# Designing a nanobody against Pcc1

The target is the transcription factor Pcc1 from Heimdallarchaeum: MIDGIEFTSRISFEDENTCKIIADSLEIETKNLVNDRAVVTINVDKKDLFLLIKAKDSVSARAAMNSYLKLIDVSLKVLQKTTEE

The starting binder is a nanobody: QVQLVESGGRLVQTGGSLRLSCAASGDTSGIQSTGWFRQAPGKEREFVAAITRSGITTYYADSVAGRFTISRDNAKNTVALQMNSLKPEDTAIYYCAAALTRYLKEGANYWGQGTQVTVSS

Numbering runs sequentially along each chain, without an antibody scheme. The site combines a helical face, bearing target K20, D24 and E27, with a strand carrying target I42, N43 and V44. The binder's CDR2 pairs with the strand and reaches E27, while CDR3 meets the helix.

All structures and outcomes here are predictions from modelling, not measurements. Each step alters the running best, initially the starting nanobody.

## Step 1: Y103Q

Binder Y103, in CDR3, lies against target K20 and D24 and hydrogen-bonds to D24. Variant Y103Q is predicted to be strongly affinity-lowering. No reliable complex emerges. Glutamine can hydrogen-bond, but probably cannot replace the ring's broad surface.

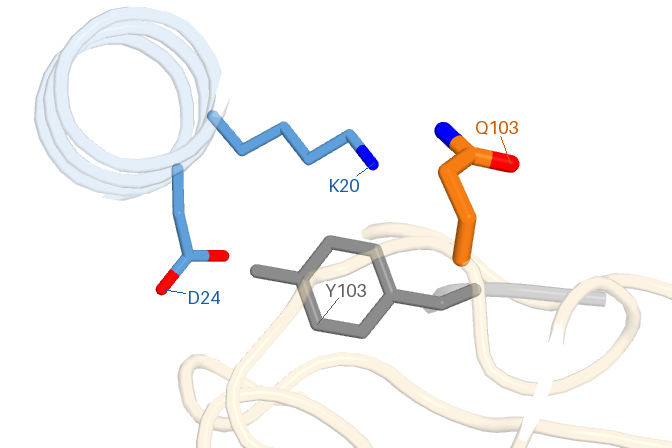
Y103Q beside target K20 and D24, with the old side chain gray, the new one orange and target residues blue. The close-ups each come from a single predicted structure, whose polar contacts are dashed; the text follows the consensus of the predictions, so the two can differ.

## Step 2: Y103N

The same tyrosine becomes a shorter amide. For Y103N, predicted affinity falls relative to the running best. The binder's placement is uncertain, and asparagine likely covers too little of target K20 and D24.

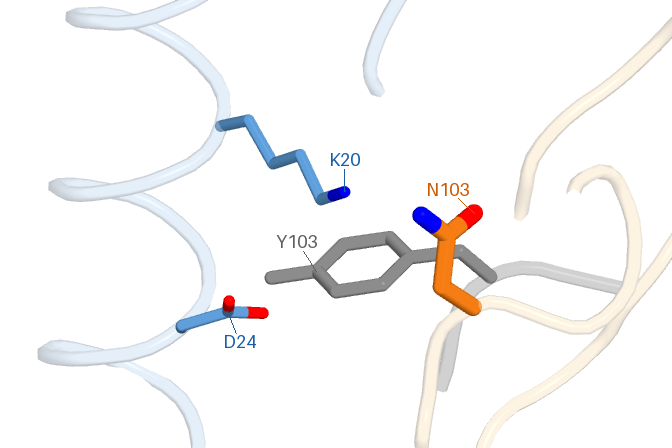
Y103N beside target K20 and D24.

## Step 3: Y103E

Glutamate brings a negative charge to the tyrosine's place by target K20 and D24. The computed affinity of Y103E comes out behind. No dependable pose is found. Any attraction to K20 may be outweighed by losing the ring and repelling D24.

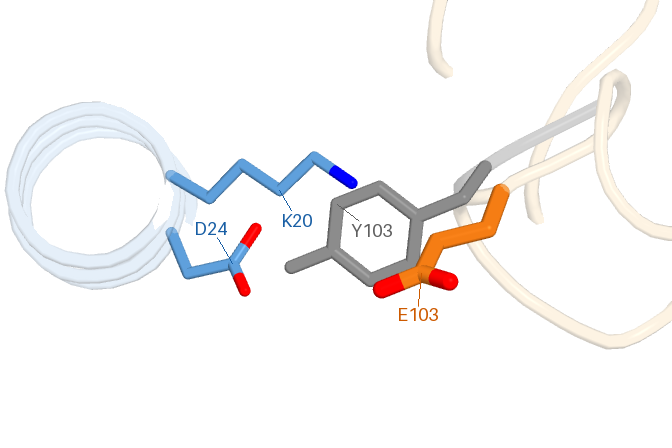
Y103E beside target K20 and D24.

## Step 4: R102Y

Binder R102 forms a salt bridge with target D24 and rests against E27. Variant R102Y is predicted to weaken binding greatly. Its contacts cannot be trusted, but a bulky, rigid ring may fit this polar spot poorly.

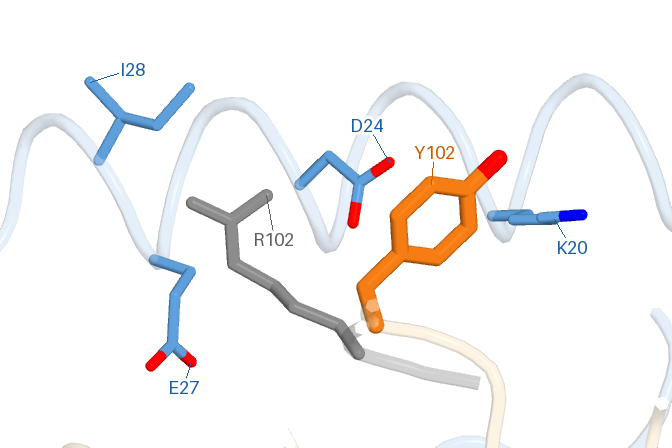
R102Y laid onto the earlier pose, near target K20, D24 and E27.

## Step 5: T57Y+T58L

Binder T57 hydrogen-bonds to target E27 and touches I42. Binder T58 pairs backbones with target I42 and V44 and also bonds to N43. For T57Y+T58L, modelled affinity falls sharply. The complex is unresolved. Added bulk could disturb the strand pairing, though neither change can be singled out.

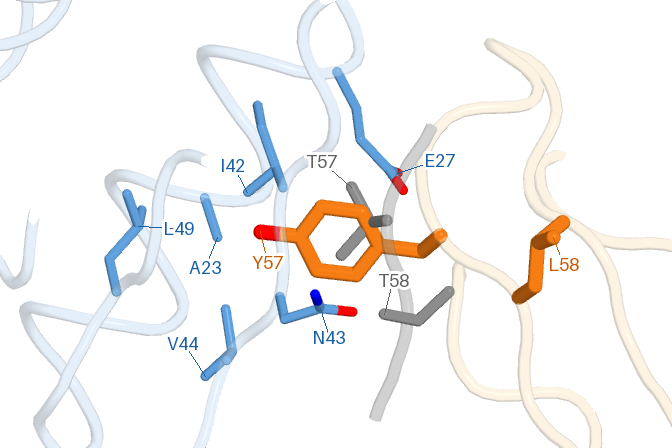
T57Y+T58L near target E27, I42, N43 and V44.

## Step 6: T57K

Lysine replaces the threonine between target E27 and I42. The predicted affinity of T57K comes out far behind, with no credible pose. Although E27 offers an opposite charge, burying lysine beside hydrophobic I42 is probably costly.

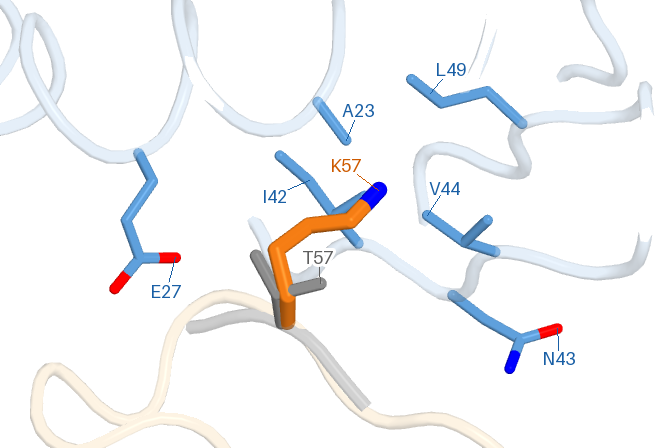
T57K laid onto the earlier pose, near target A23, E27, I42 and V44.

## Step 7: T52H+Y59W

Binder T52 touches and hydrogen-bonds to target E27, while binder Y59 leans on target V44. Variant T52H+Y59W is predicted to be strongly affinity-lowering. The model cannot place it reliably. Both side chains grow, and either could crowd the interface.

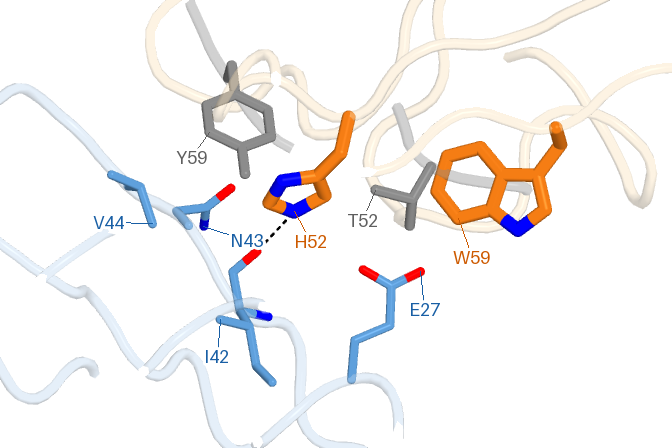
T52H+Y59W near target E27 and V44.

## Step 8: I56L

Binder I56 contacts target T30 and I42, and pairs backbones with I42. For I56L, predicted affinity rises, making it the running best.

Leucine keeps the backbone bond and nestles against target L26, E27, V40, T41 and I42, though the T30 contact drops away. Branching farther from the backbone apparently suits this largely hydrophobic groove between helix and strand.

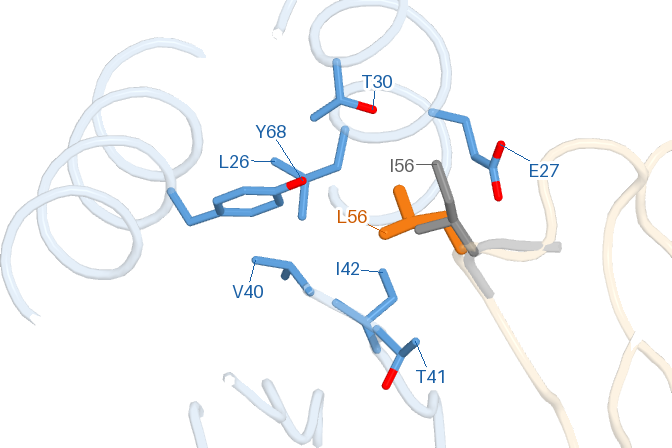
I56L among target L26, E27, T30, V40 and I42.

## Step 9: T58V+R102K

Binder T58 pairs with the target strand and now has an extra hydrogen bond to N43, while binder R102 bridges to target D24 and touches E27. The computed affinity of T58V+R102K comes out about even, so the running best stands.

Valine retains the backbone pairing and lies against target T41 and N43. Lysine keeps the salt bridge but loses the E27 contact. Threonine's hydroxyl seems dispensable, although the two changes could offset each other.

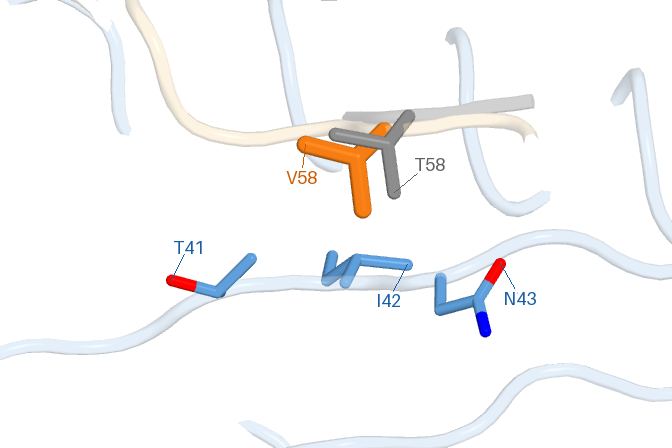
T58V beside target T41, I42 and N43.

## Step 10: E106Q

Binder E106 forms a salt bridge with target K20. Variant E106Q is predicted to bind much more weakly, and no convincing complex forms. Glutamine has nearly the same shape, so the missing negative charge is the likely cause.

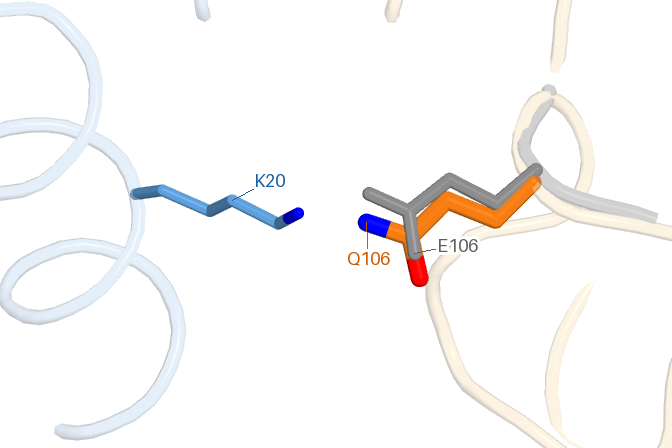
E106Q laid onto the earlier pose, beside target K20.

## Step 11: Y103R

Arginine replaces the tyrosine lying against target K20 and D24. For Y103R, expected affinity falls steeply. The pose is unreliable. Arginine could pair with D24, but may repel K20 and, like the other replacements, lacks an aromatic ring.

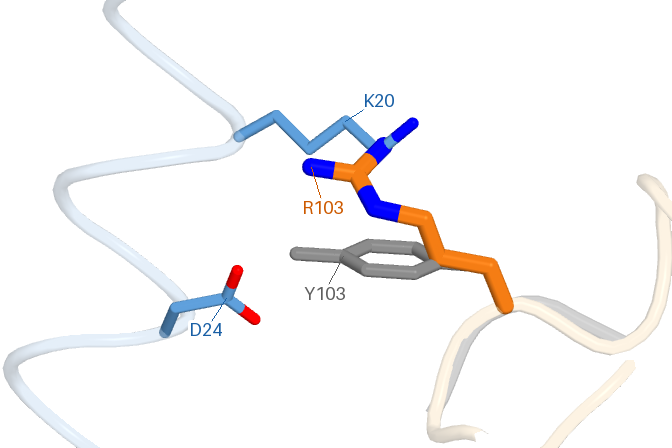
Y103R laid onto the earlier pose, beside target K20 and D24.

## Step 12: Y59M+Y103D

Binder Y59 touches target V44, and binder Y103 covers target K20 and D24. The modelled affinity of Y59M+Y103D comes out far behind, without a trustworthy complex. Losing Y103 could account for this, leaving methionine's effect unknown.

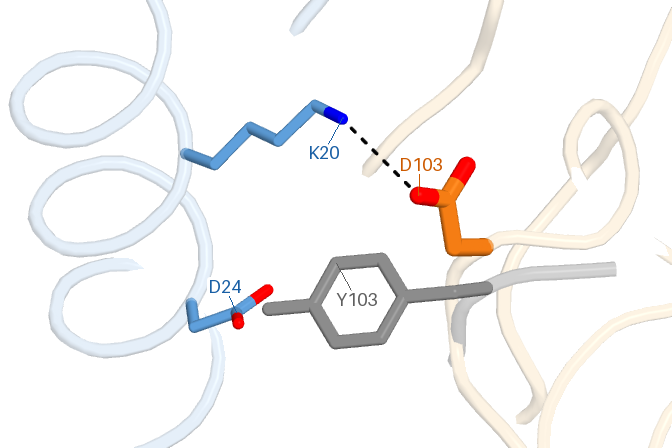
Y103D beside target K20 and D24.

## Step 13: G55L

Binder G55 only grazes target T41. Variant G55L is predicted to be strongly affinity-lowering. No pose is established, and the original contact explains little. A large side chain may crowd the interface or distort the CDR2 turn.

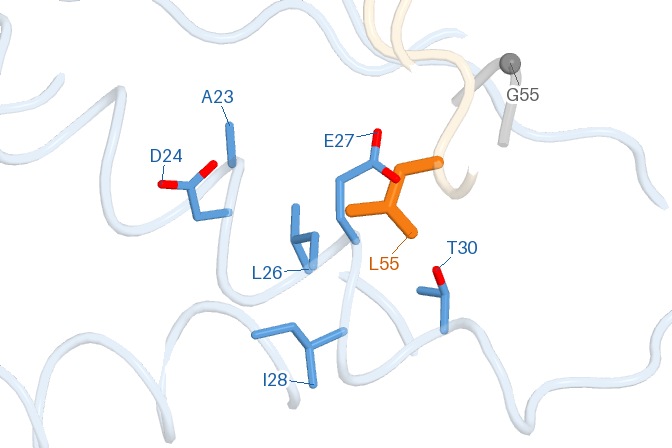
G55L laid onto the earlier pose, near target L26, E27 and T30.

## Step 14: L56R+R102A

Binder L56 fills the groove by target L26, V40 and I42, while binder R102 pairs with target D24. For L56R+R102A, predicted affinity falls sharply. The placement is doubtful. Burying a charge in the groove is a plausible cause, but alanine also leaves D24 without a polar partner at 102.

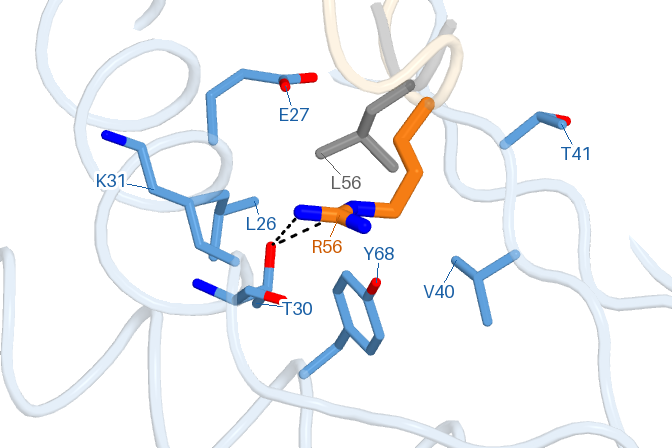
L56R near target L26, E27, T30 and V40.

## Step 15: T57L

Binder T57 hydrogen-bonds to target E27 through both side chain and backbone, and touches I42. The computed affinity of T57L comes out ahead, and it joins I56L in the running best.

Leucine contacts target A23, E27, I42 and V44. The threonine's bonds to E27 disappear, as does a bond from binder T58 to target N43. Covering this hydrophobic patch evidently repays those losses, which fits charged lysine faring badly here.

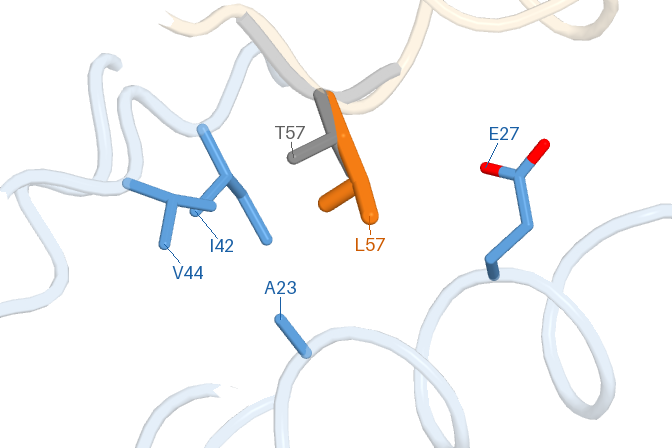
T57L among target A23, E27, I42 and V44.

## Step 16: R102N

Binder R102 lies against target D24 and E27, with its salt bridge to D24. Variant R102N is predicted to be affinity-enhancing and is carried forward.

Asparagine only brushes those residues, so its own contacts do not explain the gain. Elsewhere, binder S54 gains a backbone hydrogen bond to target E27, and binder L56 reaches target T30. A compact polar side chain may let CDR2 settle closer.

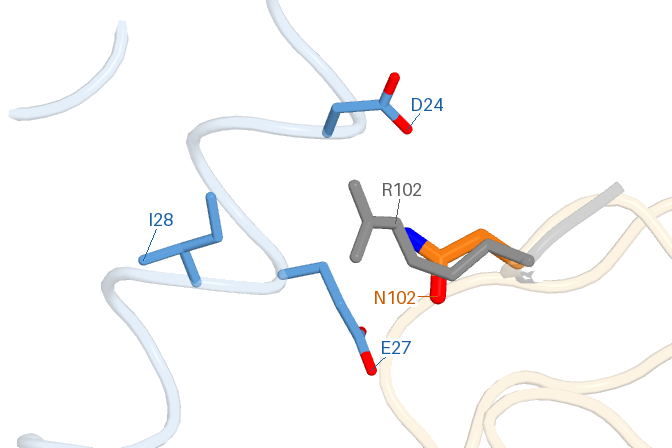
R102N near target D24, E27 and I28.

## Step 17: G55A+T58H

Binder G55 skims target T41, and binder T58 hydrogen-bonds along the strand at target I42, N43 and V44. For G55A+T58H, modelled affinity rises, and both changes enter the running best.

Alanine still makes little contact. Histidine preserves the backbone pairing and lies across target T41 and N43. That coverage may help, but the gain cannot be assigned to either change alone.

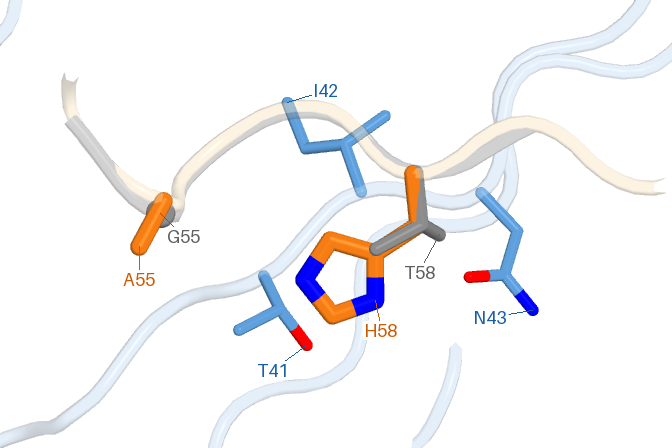
G55A+T58H near target T41, I42 and N43.

## Step 18: H58A

Binder H58 covers target T41 and N43 while its backbone pairs with I42 and V44. The predicted affinity of H58A comes out far behind, with no secure pose, so histidine stays. Alanine could make the same backbone bonds, which suggests that side-chain contact matters too.

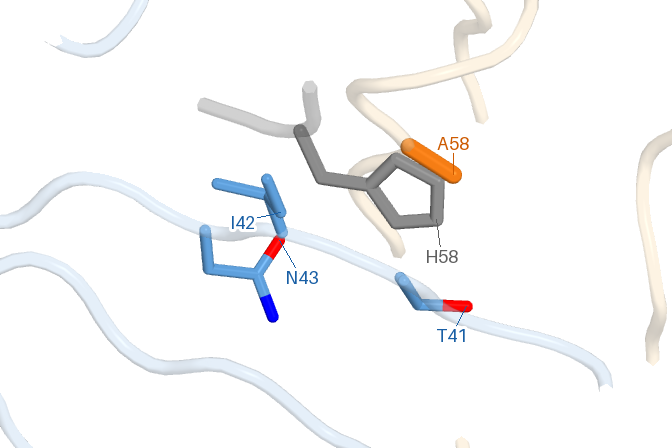
H58A beside target T41, I42 and N43.

## The resulting design

The overall best carries G55A+I56L+T57L+T58H+R102N. It has a confidently modelled interface and is predicted to bind far better than the starting nanobody.

Its sequence is: QVQLVESGGRLVQTGGSLRLSCAASGDTSGIQSTGWFRQAPGKEREFVAAITRSALLHYYADSVAGRFTISRDNAKNTVALQMNSLKPEDTAIYYCAAALTNYLKEGANYWGQGTQVTVSS

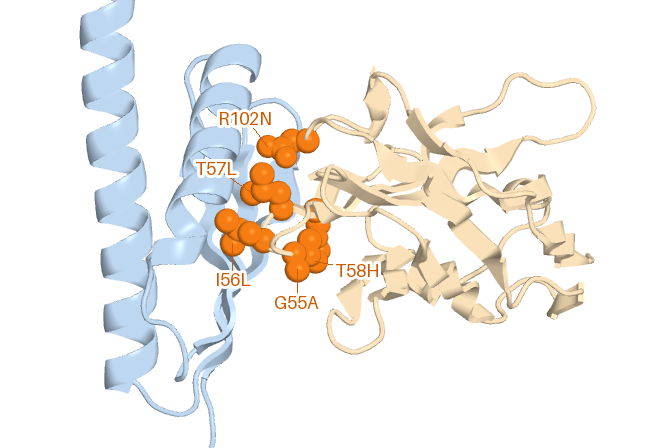
The final complex, with the target pale blue, the binder pale orange and side chains that differ from the start as orange spheres.

## What this target wants

The predictions favor a CDR2 that pairs backbones with target I42 and V44 and places leucines at binder 56 and 57, against the hydrophobic surface of target A23, L26, V40, I42 and V44. Binder 58 appears to need more than alanine to cover target T41 and N43, with histidine the retained choice. Binder 55 is best kept small.

On the helix, they favor tyrosine at binder 103, a negative charge at 106 facing target K20, and compact, polar asparagine at 102, which hydrogen-bonds to target D24 in the final model.

Binder T52 and S54 bond to target E27, Y59 touches target V44, Y60 touches target N43, and D62 bridges to target K46 despite nearby acidic D45. None of these is tested alone.

The predictions argue against swapping Y103 for an amide or charged residue, neutralizing E106, placing tyrosine at 102 or leucine at 55, and putting positive charge at 57 or, less certainly, 56.